# Substitutions in a nanobody against Arabidopsis At3g17800

The target is the chloroplastic UV-B-induced protein At3g17800 from Arabidopsis thaliana.

Target sequence: ASSASNDASSGSSPKPIAPLQLQSPAGQFLSQILVSHPHLVPAAVEQQLEQLQTDRDSQGQNKDSASVPGTDIVLYRRIAELKENERRRTLEEILYALVVQKFMEANVSLVPSVSPSSDPSGRVDTWPTKVEKLERLHSPEMYEMIHNHLALILGSRMGDLNSVAQISKLRVGQVYAASVMYGYFLKRVDQRFQLEKTMKILPGGSDESKTSVEQAEGTATYQAAVSSHPEVGAFAGGVSAKGFGSEIKPSRLRSYVMSFDAETLQRYATIRSREAVGIIEKHTEALFGKPEIVITPEGTVDSSKDEQIKISFGGMKRLVLEAVTFGSFLWDVESHVDARYHFVLN

Starting nanobody, numbered sequentially along the chain: EVQLVESGGGLVKPGGSLRLSCAASGFTFSDYAAKWFRQAPGKEREFVSGITSGGSTRYADSVKGRFTISRDNAKNSLYLQMNSLRAEDTAVYYCATYRVYWLRDLEHWGQGTLVTVSS

Modelled complex:
């Protein structure tokens, strides 16, 4: 009788709704609500943010106690650091819960892990390859950029999604993380683009005059900012200008980004909060595991001996679209939370 | 706050022994590879020994057989047992940790502890 429960491989335990397990009291509470009543997650988050604001206001009232004679200033500083770390973890997990909730609203299941399966093919990609829901979540202009991103990653294999590659798990994880950052950047730029389009001040409108000059000056800067994510180029085998560079079509959003000066582009390419950086790192680690490293005789670190995995190009496309969508949602969620509870920004 | 604090340095005669300790706080030490480096006056910093999160060890040729690296993840501590010390081992010894994250590599360094080997 008890051994029947040990056959819980696929039919007895629900799959996790997301790869990262939340550890804070707020995160565990939100995880329960995500499973039981996902519609209530935004309200539960507002309650948690109000509590955090109240706690911070109480700490502000207590800073006079640190100046009281006889007070151990070192002890007060360490207590404040512990509370700041707890606050940061709570905010990270609130952001993550909100992103997961957005995926649930979109009726898109997050991939729970990238690990070898018992599937006879040995492939890690047991998830559905239909991507239409993910593709529809983005503005047409943003999707044009996402399509070009996919072309850079997949290369000529965009039309051969059933073929399988054996590739470093580390490289796939790096492409995933870079794609999350790219989605964050794209959403940030797209929001500005859509606002300016609505206000009829966009360079692509009939009244645009300065953007073509700034666009030409911004081309090298844009390439430098995108090149800061070398994992994209390495995975695609260094997509050449003769291959996909010459076939990548201009888009309104690409042209808009090319008009940015270097300082603006760098600011938009930077993740705004430590908390957002933290959940990208934790989410990616939960999905792919920890990289395996070797210490060289010179004392440097070498991760080239990482695990190899089999993944179809359709599976890879699905992962990259999920990653871009995750980053896009993260920007929205971070902005929403920051409006209620100001982060310590980067 | 991330901190690495070395201790156990001092003055010792040639042929003697010292045990260096490094206490880690503010991060999950067990997830990191950990290393000892040293820097003698007027020289560049050099690798001494390293240990991965899984426990695999590496030693510079100059210290192999004399030094032993170990870690205690429950105490968030890294150790270097230094035996058969020589004058050329005189240096400031640094504890460092390293982890590859998906977006960036994280590297932390201690302030160093001085080891002097002289008669």
């Amino acid at each position: 009788a008890s051994s029947a429960s040990n056959d819980a491989s696929s039919g007895s335990s629900p799959k996790p709704i997301a790869p990262l397990q939340l550890q804070s009291p707020a995160g565990q509470f939100l995880s329960q609500i995500l499973v039981s009543h996902p519609h209530l997650v935004p309200a539960a988050v507002e309650q948690q943010l109000e509590q955090l604001q109240t706690d911070r206001d109480s700490q502000g009232q207590n800073k006079d106690s640190a100046s009281v004679p006889g007070t151990d200033i070192v002890l007060y500083r360490r207590i404040a650091e512990l509370k700041e770390n707890e606050r940061r973890r709570t905010l990270e997990e609130i952001l993550y819960a909100l992103v997961v909730q957005k995926f649930m609203e979109a009726n898109v299941s997050l991939v729970p892990s990238v690990s070898p399966s018992s599937d006879p093919s040995g492939r890690v990609d047991t998830w559905p390859t239909k991507v239409e829901k993910l593709e529809r979540l983005h503005s047409p202009e943003m999707y044009e950029m996402i399509h070009n991103h996919l072309a850079l990653i997949l290369g000529s294999r965009m039309g051969d999604l059933n073929s399988v590659a054996q590739i470093s798990k580390l490289r796939v994880g790096q492409v995933y993380a870079a794609s999350v950052m790219y989605g964050y950047f794209l959403k940030r730029v797209d929001q500005r683009f859509q606002l300016e389009k609505t206000m009829k001040i966009l360079p692509g409108g009939s009244d645009e005059s300065k953007t073509s000059v700034e666009q030409a000056e911004g081309t090298a800067t844009y390439q430098a900012a995108v090149s800061s994510h070398p994992e994209v180029g390495a995975f695609a085998g260094g997509v050449s200008a003769k291959g996909f560079g010459s076939e990548i079509k201009p888009s309104r959003l690409r042209s808009y980004v090319m008009s940015f000066d270097a300082e603006t582009l760098q600011r938009y390419a930077t993740i705004r909060s430590r908390e957002a950086v933290g959940i990208i790192e934790k989410h990616t680690e939960a999905l792919f595991g920890k990289p395996e490293i070797v210490i060289t005789p010179e004392g440097t670190v070498d991760s080239s001996k990482d695990e190899q995995i089999k993944i179809s190009f359709g599976g890879m496309k699905r992962l990259v679209l999920e990653a871009v969508t995750f980053g896009s949602f993260l920007w929205d969620v971070e902005s929403h939370v920051d409006a209620r509870y100001h982060f310590v920004l980067n | 706050e991330v901190q690495l604090v070395e201790s156990g340095g001092g003055l010792v005669k040639p042929g003697g022994s010292l045990r260096l300790s490094c206490a880690a706080s503010g991060f999950t030490f067990s997830d990191y590879a950990a290393k000892w480096f040293r820097q003698a006056p007027g020289k560049e910093r050099e690798f001494v020994s390293g240990i991965t999160s899984g426990g695999s060890t590496r030693y510079a040729d100059s210290v192999k057989g004399r030094f032993t690296i170990s870690r205690d993840n429950a105490k968030n501590s890294l150790y270097l047992q230094m035996n058969s010390l020589r004058a050329e081992d005189t240096a400031v010894y640094y504890c460092a940790t390293y982890r590859v994250y998906w977006l960036r590599d994280l590297e932390h360094w201690g302030q160093g502890t001085l080891v002097t080997v002289s008669s």

All structures and effects on binding described here come from computational prediction, not from experiment.

## Y101S and R104N

If Y101S and R104N are introduced into the binder, predicted binding stays about the same. These CDR3 substitutions trade an aromatic ring and a positive charge for smaller polar groups. The nanobody cannot be placed reliably on the target before or after, so there are no contacts to interpret. The starting design remains the parent sequence, on which the next variant is built.

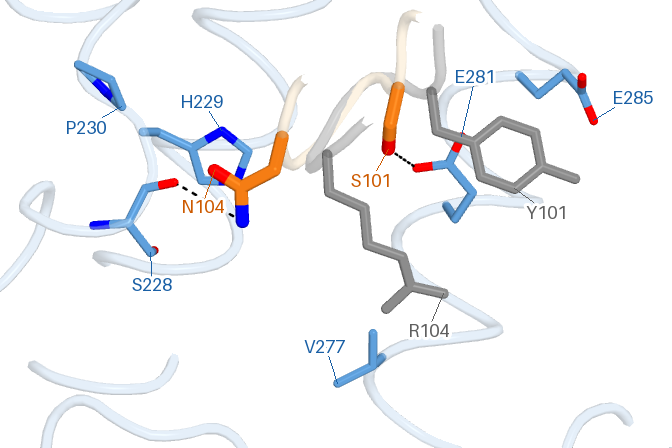
Y101S and R104N near target Val277, Glu281 and Glu285, with old side chains in gray, new ones in orange and target residues in blue. Throughout, dashed lines are the polar contacts of just the one model drawn; the discussion ignores those that don't recur across predictions.

## Y101T and W102Y

For the variant with Y101T and W102Y, predicted binding improves greatly, and a defined pose appears. In CDR3, Thr101 hydrogen-bonds to target Glu281. Binder Tyr102 nestles against the target's helical residues Leu170, Gly173, Gln174, Thr284, Glu285 and Phe288, touches Pro291 and hydrogen-bonds to the Gly289 backbone.

The smaller side chains may fit where the bulkier pair cannot, though their contributions are not separable. This variant becomes the parent sequence.

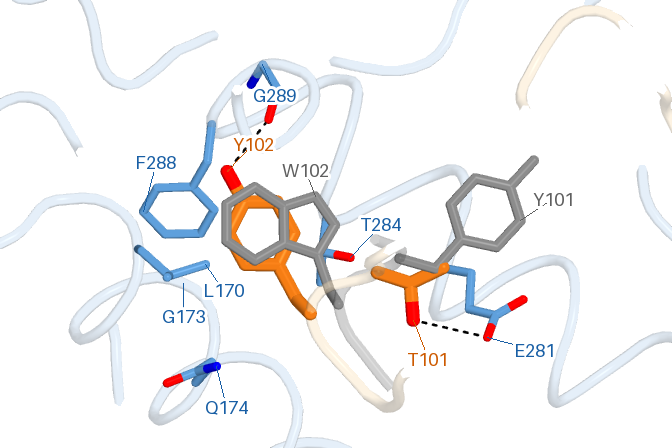
Y101T and W102Y with target Leu170, Gln174, Glu281, Phe288 and Gly289.

## Y102L

The binder with Y102L is predicted to be comparable to the parent sequence. Leucine keeps target Gly173, Gln174, Thr284, Phe288 and Pro291 but gives up Leu170, Glu285 and the Gly289 hydrogen bond. New packing of binder Ala33 and Lys35 against target Ile293 and Ile295, respectively, may compensate. Tyr102 stays.

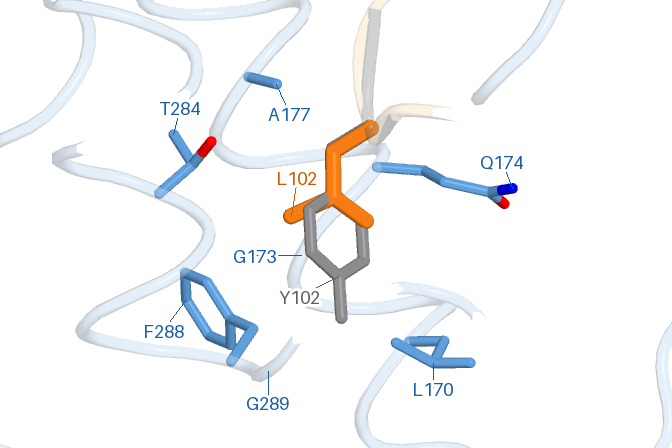
Y102L among target Gly173, Gln174, Thr284, Phe288 and Gly289.

## L106Y

The computed verdict on L106Y is improved binding. Leu106 in CDR3 only grazes target Glu281, whereas tyrosine lies against it and forms a hydrogen bond. A hydroxyl suits a carboxylate better than a hydrocarbon does, which plausibly outweighs the loss of binder Arg104's salt bridge to the same glutamate. L106Y joins the parent sequence.

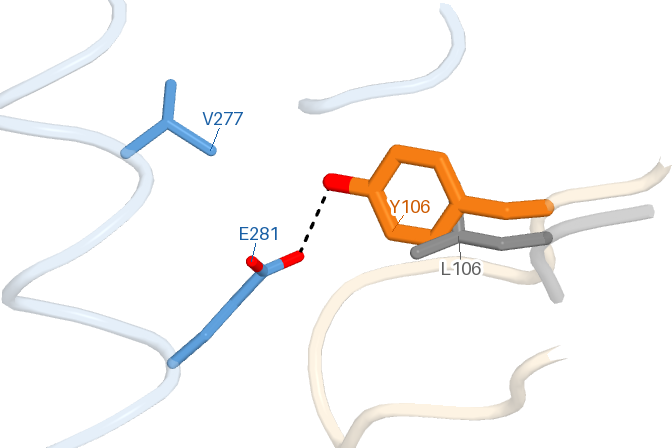
L106Y beside target Val277 and Glu281.

## V100F

With V100F introduced, modelled affinity holds steady. Val100 in CDR3 touches target Ile293, and phenylalanine also reaches Leu170 and Pro291. Binder Phe37 and Asn76 gain contacts too, but salt bridges from binder Asp31 to target Lys290 and from binder Arg99 to target Glu285 disappear. Gains and losses may cancel, and the substitution is not kept.

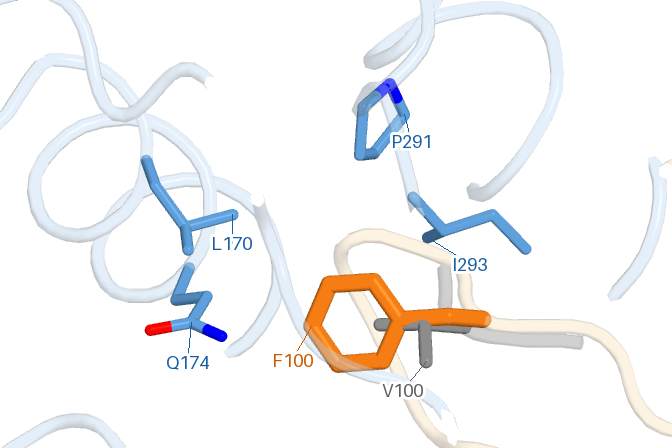
V100F with target Leu170, Gln174, Pro291 and Ile293.

## V100I

Swapping in V100I is expected to leave an equally good binder. Isoleucine, β-branched like valine but one carbon larger, retains target Ile293 and adds Pro291. That extra contact apparently counts for little, and the parent sequence is unchanged.

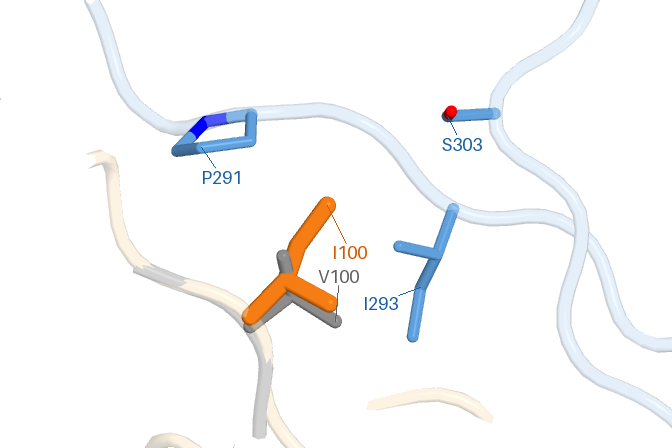
V100I near target Pro291, Ile293 and Ser303.

## Y98F

If Y98F is introduced, computed binding remains much the same. Without its hydroxyl, this CDR3 ring still meets target Val301 and adds Ile293 and Ile295, while binder Phe47 picks up target Pro297. The hydroxyl seems dispensable beside this nonpolar patch, but the added packing brings no clear benefit. Tyr98 is retained.

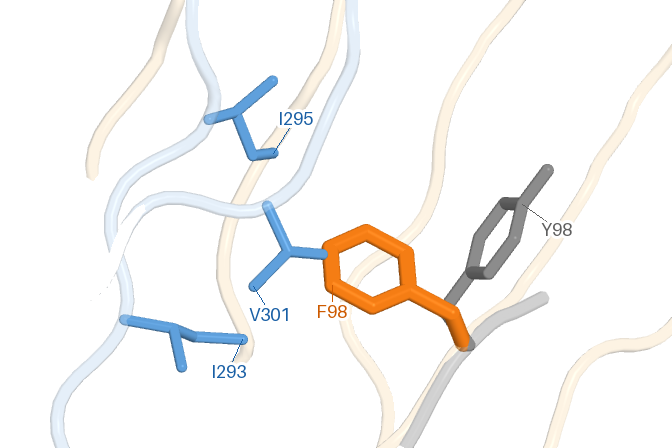
Y98F with target Ile293, Ile295 and Val301.

## V100L

For the V100L variant, binding is predicted to improve. Leucine extends valine's contact with target Ile293 to Leu170 and Pro291, and binder Tyr98 now touches Ile293 as well.

Leucine branches farther from the backbone than isoleucine does, and it matches phenylalanine's reach without sacrificing salt bridges. Shape may therefore matter more here than hydrophobicity alone. V100L is carried forward.

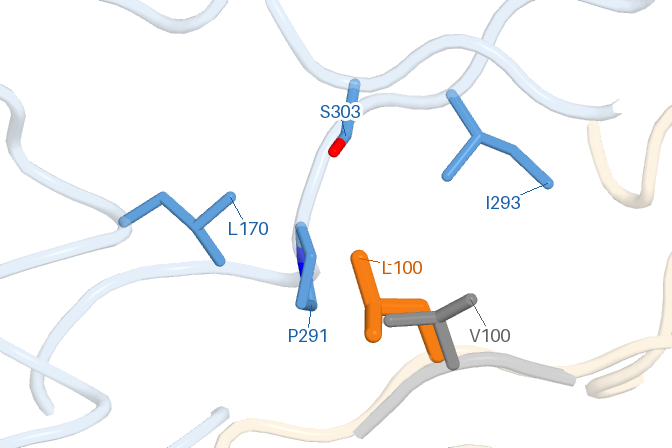
V100L with target Leu170, Pro291 and Ile293.

## G50M and Y102L

The binder with G50M and Y102L is a far weaker predicted hit than the parent sequence. In CDR2, Met50 presses on target Ile295 and Val301, where glycine only brushes Ile295. Binder Leu102 loses target Leu170, Gln174, Glu285 and Gly289. Binder Lys35 loses its hydrogen bond to target Gly299, and framework Phe47 parts from target Ile295 and Glu298. Binder Glu1 gains a mix of attractive and repulsive charge contacts.

Because Y102L alone is tolerated in an earlier parent sequence, crowding by methionine is a reasonable suspect, but the combination could be responsible. Neither is kept.

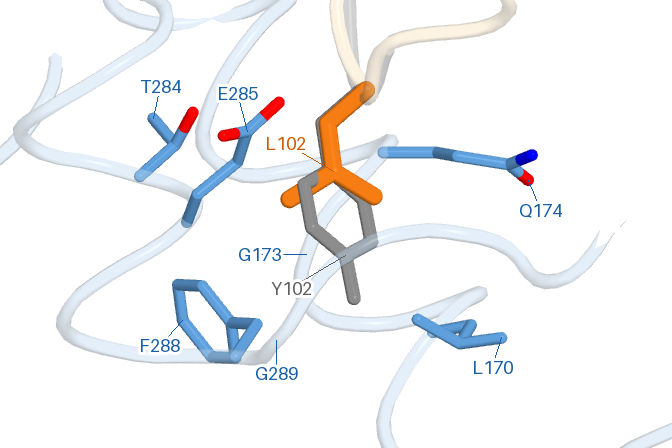
Y102L with target Leu170, Gln174, Glu285, Phe288 and Gly289.

## K35H and I51L

The predicted verdict on K35H with I51L is reduced binding. His35 in CDR1 rests on target Ile295 but lacks lysine's hydrogen bond to the Gly299 backbone. In CDR2, Leu51 loses isoleucine's marginal contact with Ile295. Binder Thr52 and Arg58 also stop packing against Ile295, and binder Phe47 leaves target Glu298.

The pair appears to loosen the hold on these target strands, and both substitutions are dropped.

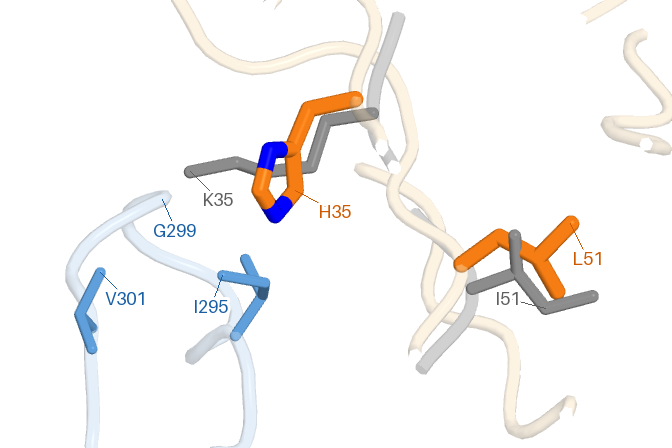
K35H and I51L near target Ile295, Gly299 and Val301.

## K35R and R58T

With K35R and R58T introduced, predicted affinity rises. Binder Arg35 preserves the hydrogen bond to target Gly299 and adds packing against Ile295. Thr58 in CDR2 keeps both the packing and the backbone hydrogen bond at Ile295 while releasing target Thr296 and Pro297. Binder Phe47 now meets that proline.

Arginine's long chain and hydrogen-bonding tip may serve position 35 well, although neither substitution is tested alone. Both enter the parent sequence.

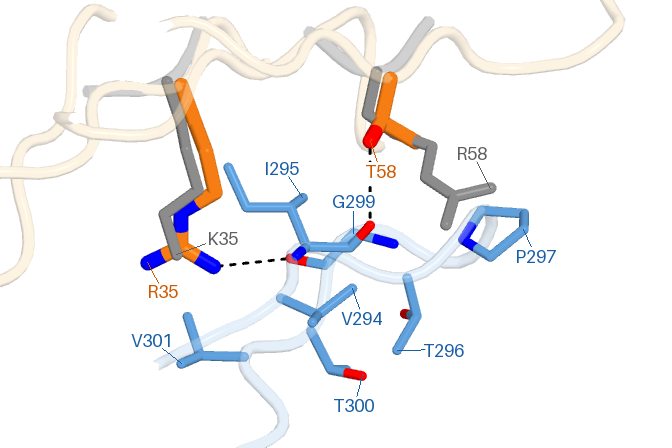
K35R and R58T along target Ile295, Thr296, Pro297 and Gly299.

## L100H and Y106R

Swapping in L100H and Y106R is expected to give a weaker binder. His100 keeps target Pro291 but loses Ile293, and binder Phe47 slips off target Pro297. Arg106 replaces tyrosine's hydrogen bond and packing at target Glu281 with a salt bridge.

A polar ring may suit the nonpolar loop residues poorly, and a salt bridge need not repay lost packing. Either substitution could contribute, and the parent sequence stands.

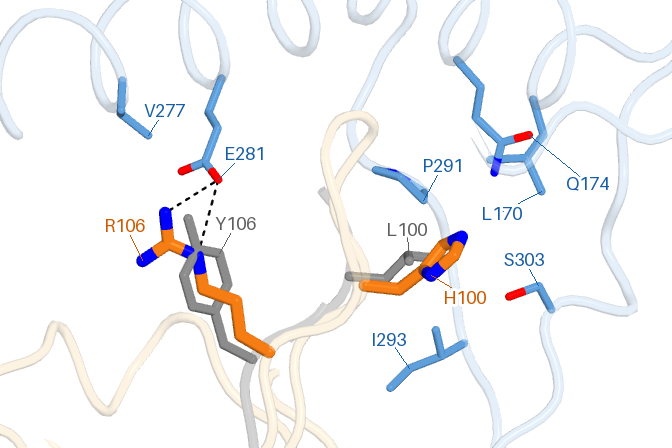
L100H and Y106R with target Glu281, Pro291 and Ile293.

## G26Y

If G26Y is introduced, modelled binding hardly changes. Gly26 in CDR1 scarcely reaches target Glu81, whereas Tyr26 leans on it and hydrogen-bonds to it through the binder's backbone. The contact may be too peripheral to matter, and glycine stays.

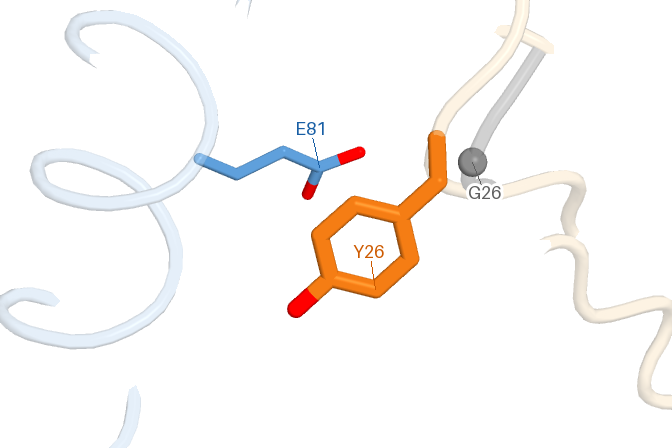
G26Y beside target Glu81.

## T58Q and Y106N

For the variant with T58Q and Y106N, predicted binding is essentially unchanged. Gln58 keeps the interactions with target Ile295 and adds Thr296 and Pro297, as binder Phe47 loses Pro297. The short Asn106 nearly lets go of target Glu281, but binder Arg104 regains its salt bridge there. These exchanges may balance out, and neither substitution is adopted.

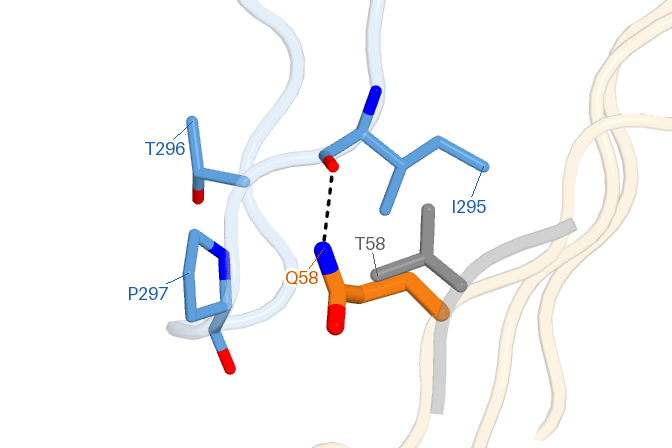
T58Q with target Ile295, Thr296 and Pro297.

## The final design and what the target favors

The best design carries K35R, R58T, V100L, Y101T, W102Y and L106Y, and is predicted to bind far better than the start.

Final sequence: EVQLVESGGGLVKPGGSLRLSCAASGFTFSDYAARWFRQAPGKEREFVSGITSGGSTTYADSVKGRFTISRDNAKNSLYLQMNSLRAEDTAVYYCATYRLTYLRDYEHWGQGTLVTVSS

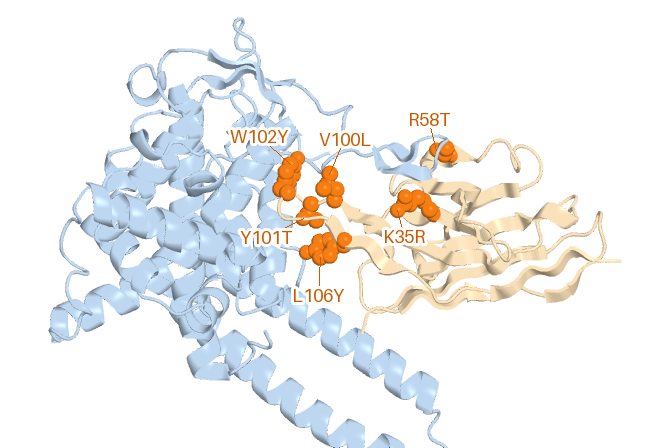
The final complex, with the target in pale blue, the binder in pale orange and substituted side chains as orange spheres.

Against the target's helices, the predictions favor Thr101 paired with Tyr102, although leucine at 102 is tolerated in one background. Binder Leu103 covers target Ala177, Met181 and Ile280. Target Glu281 takes hydrogen bonds from Thr101 and Tyr106, while binder Asp31 and Arg99 supply opposite charges for target Lys290 and Glu285.

Along the target's loop and strands, from Pro291 to Val301, they favor nonpolar packing combined with backbone hydrogen bonds. In the binder, that means leucine at 100, aromatic rings at 47 and 98, and a long hydrogen-bond donor such as arginine at 35, alongside threonine or glutamine at 58.

The combinations to avoid are Met50 with Leu102, His35 with Leu51, and His100 with Arg106. Extra contacts alone often leave predicted binding unchanged, so judge each substitution also by what neighboring residues give up.